The target is a bacterial dinitrogenase iron-molybdenum cofactor biosynthesis domain-containing protein, possibly a single domain of it: MRIAVVSSDKKVVNERFGTAKRFLIYEQTGNGLQFVGERASEPLIVEFFDRDMCEWIADIIQDCQKVYMTTICKAAERAIASRGITPVIYQGPIDQITL

The starting binder is a nanobody (VHH): QVQLQESGGGLVQAGGSLRLSCTASGRISSIRAMGWFRQAPGKEREFVATVSLSDGRTDYADSVKGRFTISRDNAKNTVYLQMNSLKPEDTAVYYCAATHAIEGYEPRNYQYWGQGTQVTVSS

Co-folded model of the target and the binder:
């Protein structure tokens, strides 16, 4: 299982889905969550248009089963749901996330 | 939703050159880097080269530095791997890969993969 986490300090889930500049990616192992890497959620200059911004962001985490954030708007929720991604409203330490 | 198509593999004598191409199509606007990995029989897939699509920065495995050059053509959504001074130990299936990650040198950092193209270097 792979999850995405929205965090400003790489320690706690403390950001909203729509304002995050990056996703931290974790993978479930027998010993808990292992950090895989970081993905930027800011658009490249040429490709950022106001239409389909939620679809663009959802593509960045399309290989994740869950995403953790403090809040998420309805448009973004629909975009990630169409990709099979479950939003989990959460505020707290990343190392306390249970799957 | 992202498709990668490699071409340019083949059989070449040691000391020779080949150029691999990889074209990306589909929902590619959020791809941050593209690169090349290779896998020889009985070995794990290993990193070869990567290029950032945001700033053009390149990185290479030590075993290919000075011999291989990765480049990109943004207008065609294509990356190239120029392989010079080929050695028998370069024989492998070469895979194009693409990632949303800011950086990464391991296969698990890459979400999209081509089918691979065989490169065989004879002695």
């Amino acid at each position: 299982m792979r999850i995405a986490v929205v965090s400003s300090d790489k320690k706690v889930v403390n950001e909203r889905f729509g304002t995050a500049k990056r996703f931290l990616i974790y993978e479930q192992t027998g010993n808990g969550l292992q950090f895989v890497g970081e993905r930027a959620s800011e658009p490249l200059i040429v490709e950022f248009f106001d239409r389909d911004m939620c679809e663009w962001i959802a593509d960045i985490i399309q290989d994740c089963q869950k995403v953790y954030m403090t809040t998420i708007c309805k448009a973004a929720e629909r975009a990630i749901a169409s990709r099979g991604i479950t939003p989990v409203i959460y505020q707290g330490p990343i190392d306390q996330i249970t799957l | 939703q992202v498709q990668l198509q490699e071409s340019g593999g083949g059989l070449v004598q040691a000391g020779g050159s080949l150029r691999l191409s990889c074209t990306a199509s589909g929902r590619i606007s959020s791809i941050r880097a593209m690169g090349w990995f290779r896998q020889a029989p009985g070995k794990e897939r290993e990193f070869v080269a990567t290029v950032s699509l945001s700033d053009g920065r390149t990185d290479y495995a030590d075993s290919v530095k000075g011999r291989f050059t990765i480049s990109r053509d943004n207008a065609k959504n294509t990356v190239y791997l120029q392989m010079n001074s080929l050695k028998p130990e370069d024989t492998a299936v070469y895979y194009c890969a693409a990632t949303h990650a800011i950086e990464g040198y391991e296969p698990r950092n890459y979400q999209y993969w081509g089918q691979g193209t065989q490169v065989t270097v004879s002695s």

The site spans a strand region around target V36 to A40, the loop that follows, and a helix carrying target W56, D59 and I60. The nanobody initially meets the helix and loop with CDR1, and the strand and helix end with CDR3. Residues are numbered sequentially along each chain, not by an antibody scheme. All structures and binding effects reported here are computed predictions rather than measurements. Each step mutates the incumbent, the best binder so far, and is compared with it.

Step 1 is N109->Q in CDR3, where the asparagine hydrogen-bonds to the backbone of target V36. The predicted effect on binding is favorable, and the variant becomes the incumbent. Q109 makes the same bond. The longer amide side chain may reach the strand more comfortably, but the contacts alone do not explain the gain.

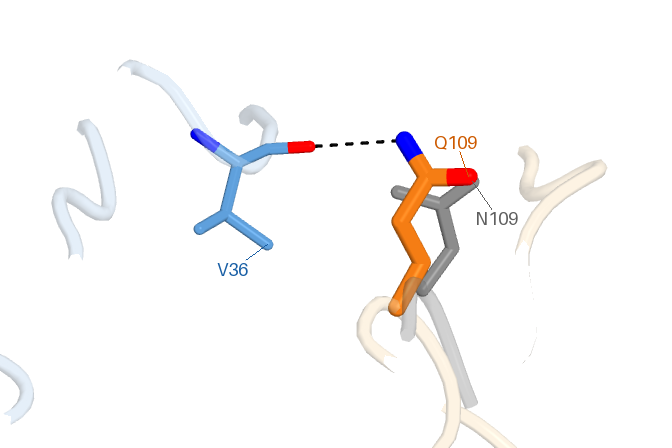
N109->Q beside target V36, with the old side chain in gray, the new one in orange and target residues in blue. In every panel, a dashed line is a polar contact in that particular model; the text goes by what most predictions agree on, which may be fewer bonds.

Step 2 is I28->T/R57->S/A101->G, one mutation in each CDR. Binder I28 and R57 have no stable contact with the target, and A101 only grazes target E38 and R39. The variant shows a large loss of predicted affinity and is dropped. It cannot be placed on the target reliably, and the loss cannot be assigned to any single mutation.

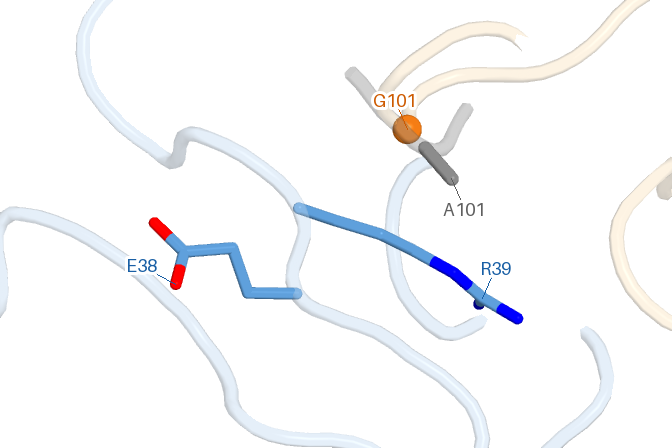
A101->G beside target E38 and R39.

Step 3 is I102->D/R108->N/Q109->S, all in CDR3. Binder I102 pairs backbone to backbone with target E38 and rests against it. R108 forms a salt bridge with target E27, lies against target V36 and bonds through its backbone to target R2, while Q109 bonds to the target V36 backbone. According to the prediction, these mutations make the binder worse at holding the target. D102 and S109 lose steady contact, and N108 keeps only the backbone bond. In CDR1, S30 leaves target I60 and R32 loses its bond to target E42. Shorter side chains probably fail to reach the strand, and an aspartate beside target E38 may be repelled.

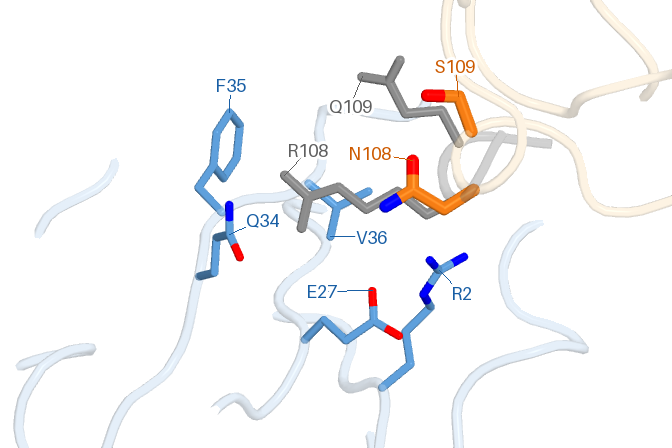
R108->N/Q109->S near target R2, E27, Q34, F35 and V36.

Step 4 is A101->V, replacing the CDR3 alanine that lightly touches target E38 and R39. The computed verdict is sharply reduced binding. No reliable pose emerges. Position 101 lies between binder H100 and I102, which both engage the target, so a branched side chain may crowd the strand or distort the loop.

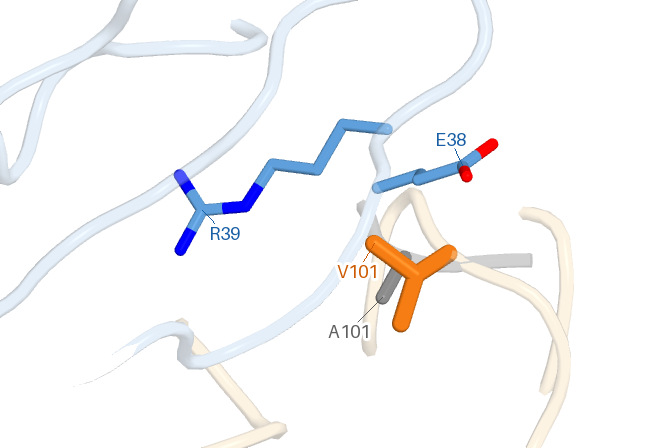
A101->V beside target E38 and R39.

Step 5 is S30->R in CDR1, where the serine nestles against target W56 and I60. This variant is predicted to be a much weaker binder than the incumbent. Its placement on the target is uncertain. Although acidic target residues lie nearby, a long, charged side chain probably fits poorly against this hydrophobic patch.

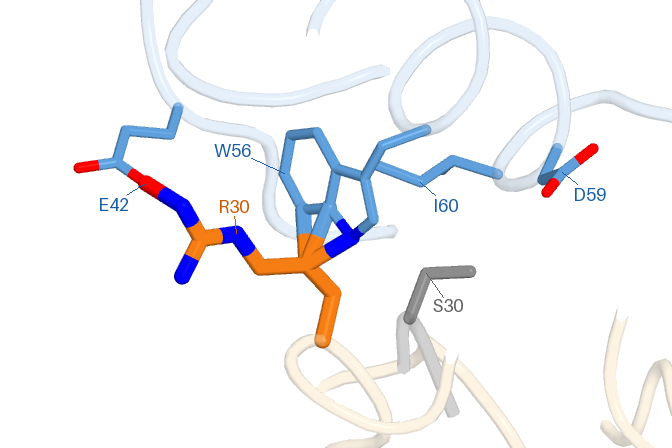
S30->R among target E42, W56, D59 and I60.

Step 6 is S29->R/S30->R/R32->K in CDR1. Binder S29 bonds through its backbone to target W56, and S30 sits against target W56 and I60. R32 bonds to the backbone of target E42 and lies along target L44. The modelled effect on binding is unfavorable, and again the pose is unresolved. S30->R is harmful alone and could account for the loss, leaving the other two effects unknown.

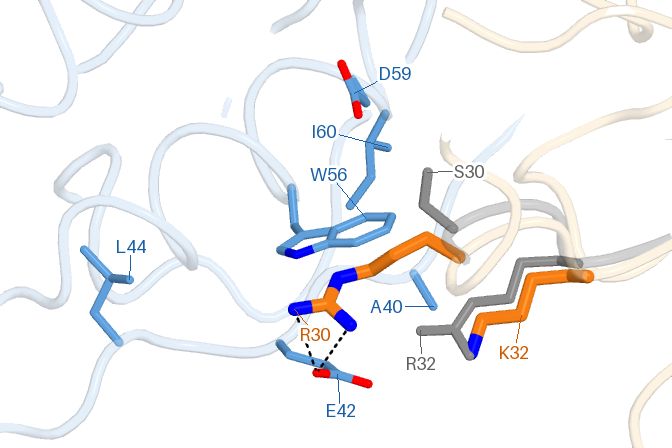
S30->R/R32->K near target A40, E42, L44, W56, D59 and I60.

Step 7 is S30->N/I102->T/Y112->N. Binder S30 touches target W56 and I60, I102 pairs with the backbone of target E38, and Y112 in CDR3 both leans on and hydrogen-bonds to target Q62. Predicted affinity falls. N30 retains the serine's packing and adds a bond to the target W56 backbone. However, T102 and N112 only brush their former partners, and binder H100 no longer packs against target D59. The loosened CDR3 is the likelier cause, though no mutation is isolated.

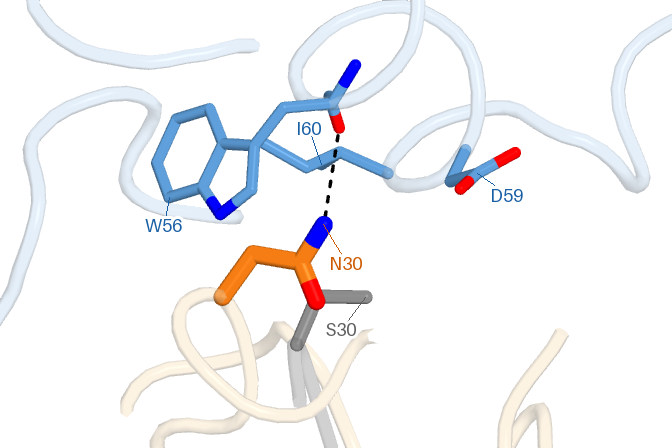
S30->N beside target W56, D59 and I60.

Step 8 is R27->F in CDR1. The arginine forms a salt bridge with target D59 but also lies near the like charge of target R83. The prediction has this binder holding the target better, and it becomes the incumbent. F27 settles against target D50 and R51. The backbones of binder I28 and S29 now hydrogen-bond to target D50, and S29 also packs there, while Y112 loses its bond to target Q62. Giving up the salt bridge apparently pays because it removes a repulsion and lets CDR1 lie along the target loop.

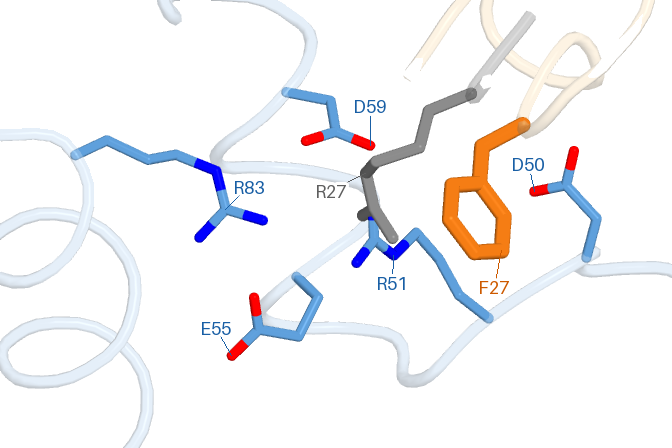
R27->F among target D50, R51, E55, D59 and R83.

Step 9 is I28->T in CDR1, at a residue now bonded through its backbone to target D50. The computed verdict is essentially unchanged binding, so the incumbent stays. T28 keeps the bond, as expected for a contact that does not use the side chain.

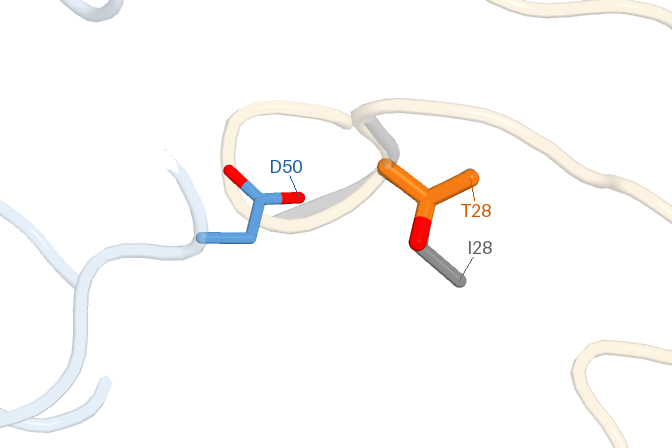
I28->T beside target D50.

Step 10 is S29->R. This CDR1 serine fits against target F48 and D50, hydrogen-bonds to target D50 and W56, and also engages D50 through its backbone. The variant is modelled as a far weaker binder than the incumbent. No dependable pose is found. Arginine could in principle pair with an aspartate, but it is probably too large for a niche where a small hydroxyl makes close hydrogen bonds.

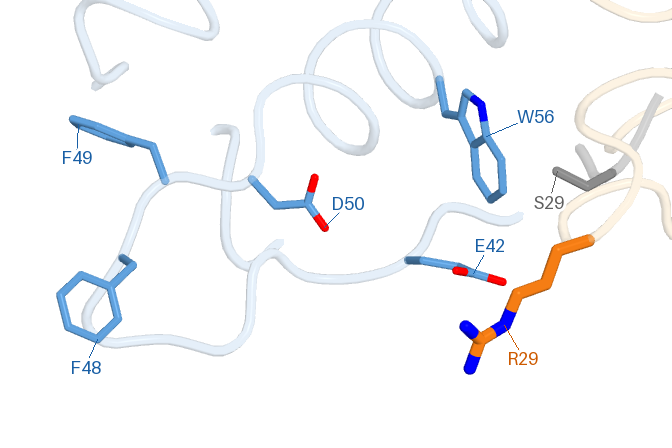
S29->R among target E42, F48, F49, D50 and W56.

Step 11 is F27->R/R32->P/H100->F. Binder F27 lies against target D50 and R51, and R32 engages target E42 and L44. H100 in CDR3 contacts target R39, D59 and I60 and bonds to the D59 backbone. The predicted effect is strongly unfavorable. R27 returns to target D59 and the like charge of target R83, and binder I28 and S29 lose their bonds to target D50. P32 has no lasting contact, and F100 preserves the packing but cannot make the histidine's hydrogen bond. The reversal of step 8 probably contributes, and the other two losses may add to it.

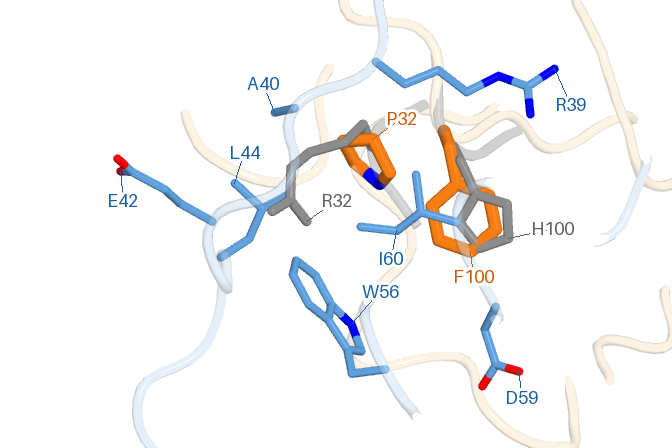
R32->P/H100->F near target R39, A40, E42, L44, W56, D59 and I60.

Step 12 is Y105->R, at a CDR3 position with no consistent target contact. Predicted affinity is about level with the incumbent, and the mutation is not kept. R105 also stays clear of the target, which likely explains why the added charge matters so little.

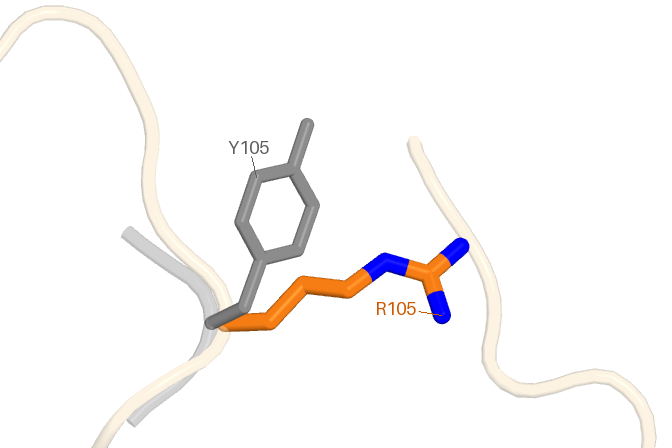
Y105->R, with no target residue close enough to draw.

Step 13 is S52->F in CDR2, where the serine makes no steady contact with the target. According to the prediction, the binder becomes much worse at holding the target. F52 does not engage the target either, yet binder F27 stops packing against target D50, and the backbone bonds from I28 and S29 to that aspartate disappear. The effect seems indirect, perhaps a shift of CDR1 in response to the new ring.

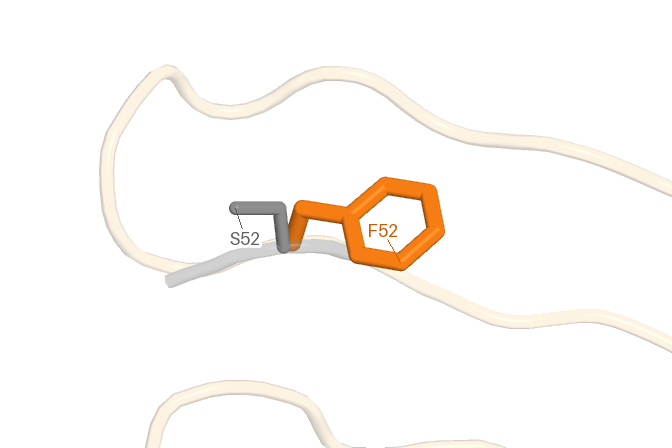
S52->F, with no target residue within drawing range.

Step 14 is I28->T/S52->F/A101->G. Binder I28 bonds through its backbone to target D50, S52 is away from the interface, and A101 skims target E38 and R39. The computed verdict is improved binding, and all three mutations pass into the new incumbent. The mutated positions keep their contact patterns, but binder E103 now rests on target G37 and bonds to the target E38 backbone. Glycine may let CDR3 settle closer to the strand, consistent with the loss seen for valine, but no variant isolates it. Context evidently matters: S52->F is harmful alone, and I28->T/A101->G is part of the loss in step 2, alongside R57->S and before R27->F.

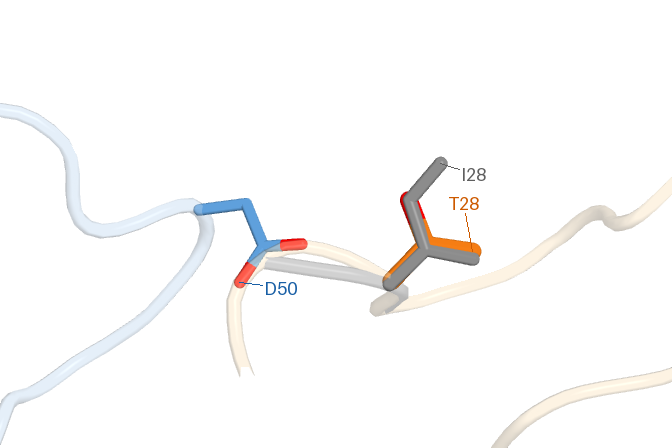
I28->T, shown with target D50.

Step 15 is R108->W in CDR3. The arginine forms a salt bridge with target E27, hydrogen-bonds to target Q34 and the target F35 backbone, lies against target V36, and bonds through its own backbone to target R2. The variant is predicted to be a weaker binder than the incumbent. W108 retains only the R2 and V36 contacts, and binder E103 lifts off target G37. As with asparagine in step 3, the likely deficit is the guanidinium group, whose charge and hydrogen bonds bulk cannot replace.

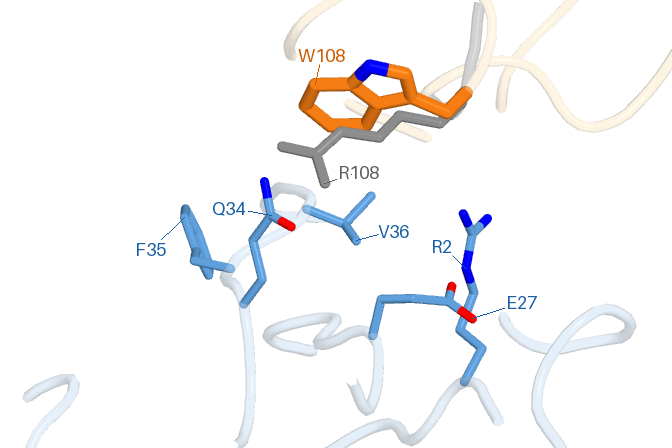
R108->W among target R2, E27, Q34, F35 and V36.

Step 16 is S29->I/S30->W/R108->Q. The two CDR1 serines together cover target F48, D50, W56 and I60, while R108 holds target E27 and Q34 to V36. The modelled effect is strongly unfavorable, with no trustworthy pose. Crowding at both serine positions and loss of the salt bridge are plausible causes that cannot be separated here.

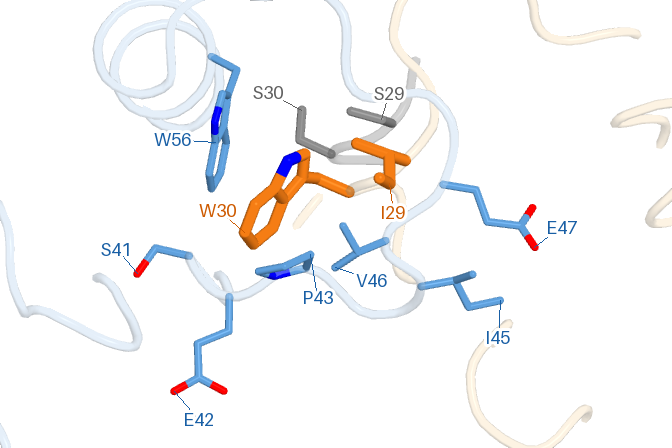
S29->I/S30->W near target S41, E42, P43, I45, V46, E47 and W56.

Step 17 is Q111->R in CDR3, where the glutamine lies against target R39 and D63. Predicted affinity drops steeply, and the variant has no well-defined pose. Arginine might pair with target D63, but its extra length and a like charge near target R39 may outweigh that attraction.

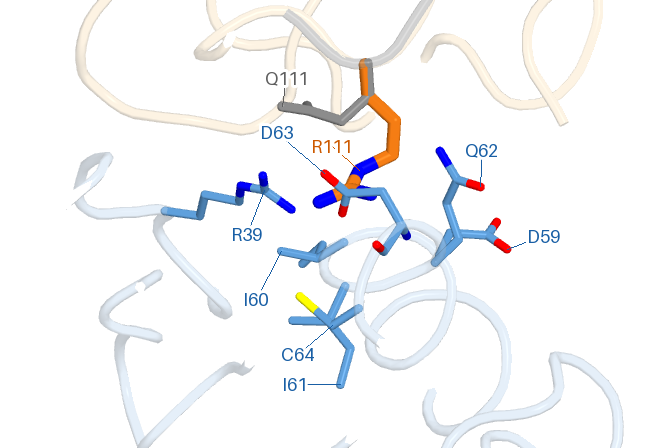
Q111->R laid onto the incumbent's pose, near target R39 and D59 to C64.

The best design overall comes from step 14 and carries R27->F/I28->T/S52->F/A101->G/N109->Q. It is predicted to bind far better than the starting nanobody, although confidence in its modelled interface is only moderate.

Its sequence is: QVQLQESGGGLVQAGGSLRLSCTASGFTSSIRAMGWFRQAPGKEREFVATVFLSDGRTDYADSVKGRFTISRDNAKNTVYLQMNSLKPEDTAVYYCAATHGIEGYEPRQYQYWGQGTQVTVSS

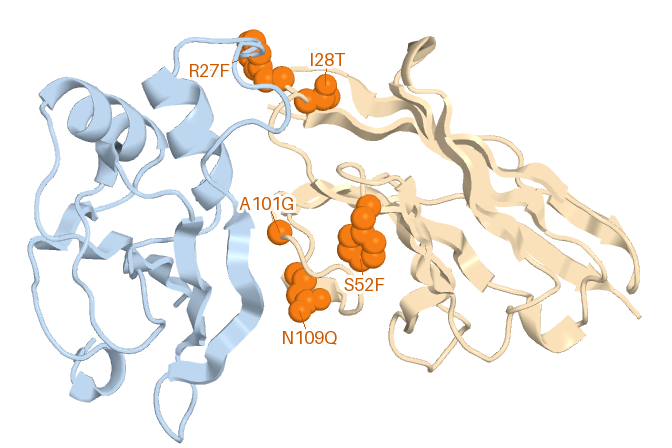
The final complex, with the target in pale blue, the binder in pale orange and side chains that differ from the start as orange spheres.

The predictions favor a binder that holds the target's D50 loop and helix with CDR1 and its strand with CDR3. In CDR1, they favor phenylalanine over arginine at 27, backbone bonds from 28 and 29 to target D50, and small polar residues at 29 and 30 against target F48, W56 and I60. Binder R32 adds contact with target E42 and L44, although it is never changed alone.

In CDR3, the favored arrangement has histidine at 100 against target R39, D59 and I60, a very small residue at 101, and I102 and E103 bonded to the target E38 backbone. It also has arginine at 108 for target E27, glutamine at 109 for the target V36 backbone, neutral glutamine at 111 between target R39 and D63, and tyrosine at 112 against target Q62. The support for 100, 102 and 112 comes only from combined mutations. Binder positions 28 and 105 tolerate the substitutions tried, whereas phenylalanine at 52 is acceptable only in combination. The predictions argue against bulk at 29, 30 and 101, against removing the charge at 108, and against adding arginine merely because an acidic target residue is nearby.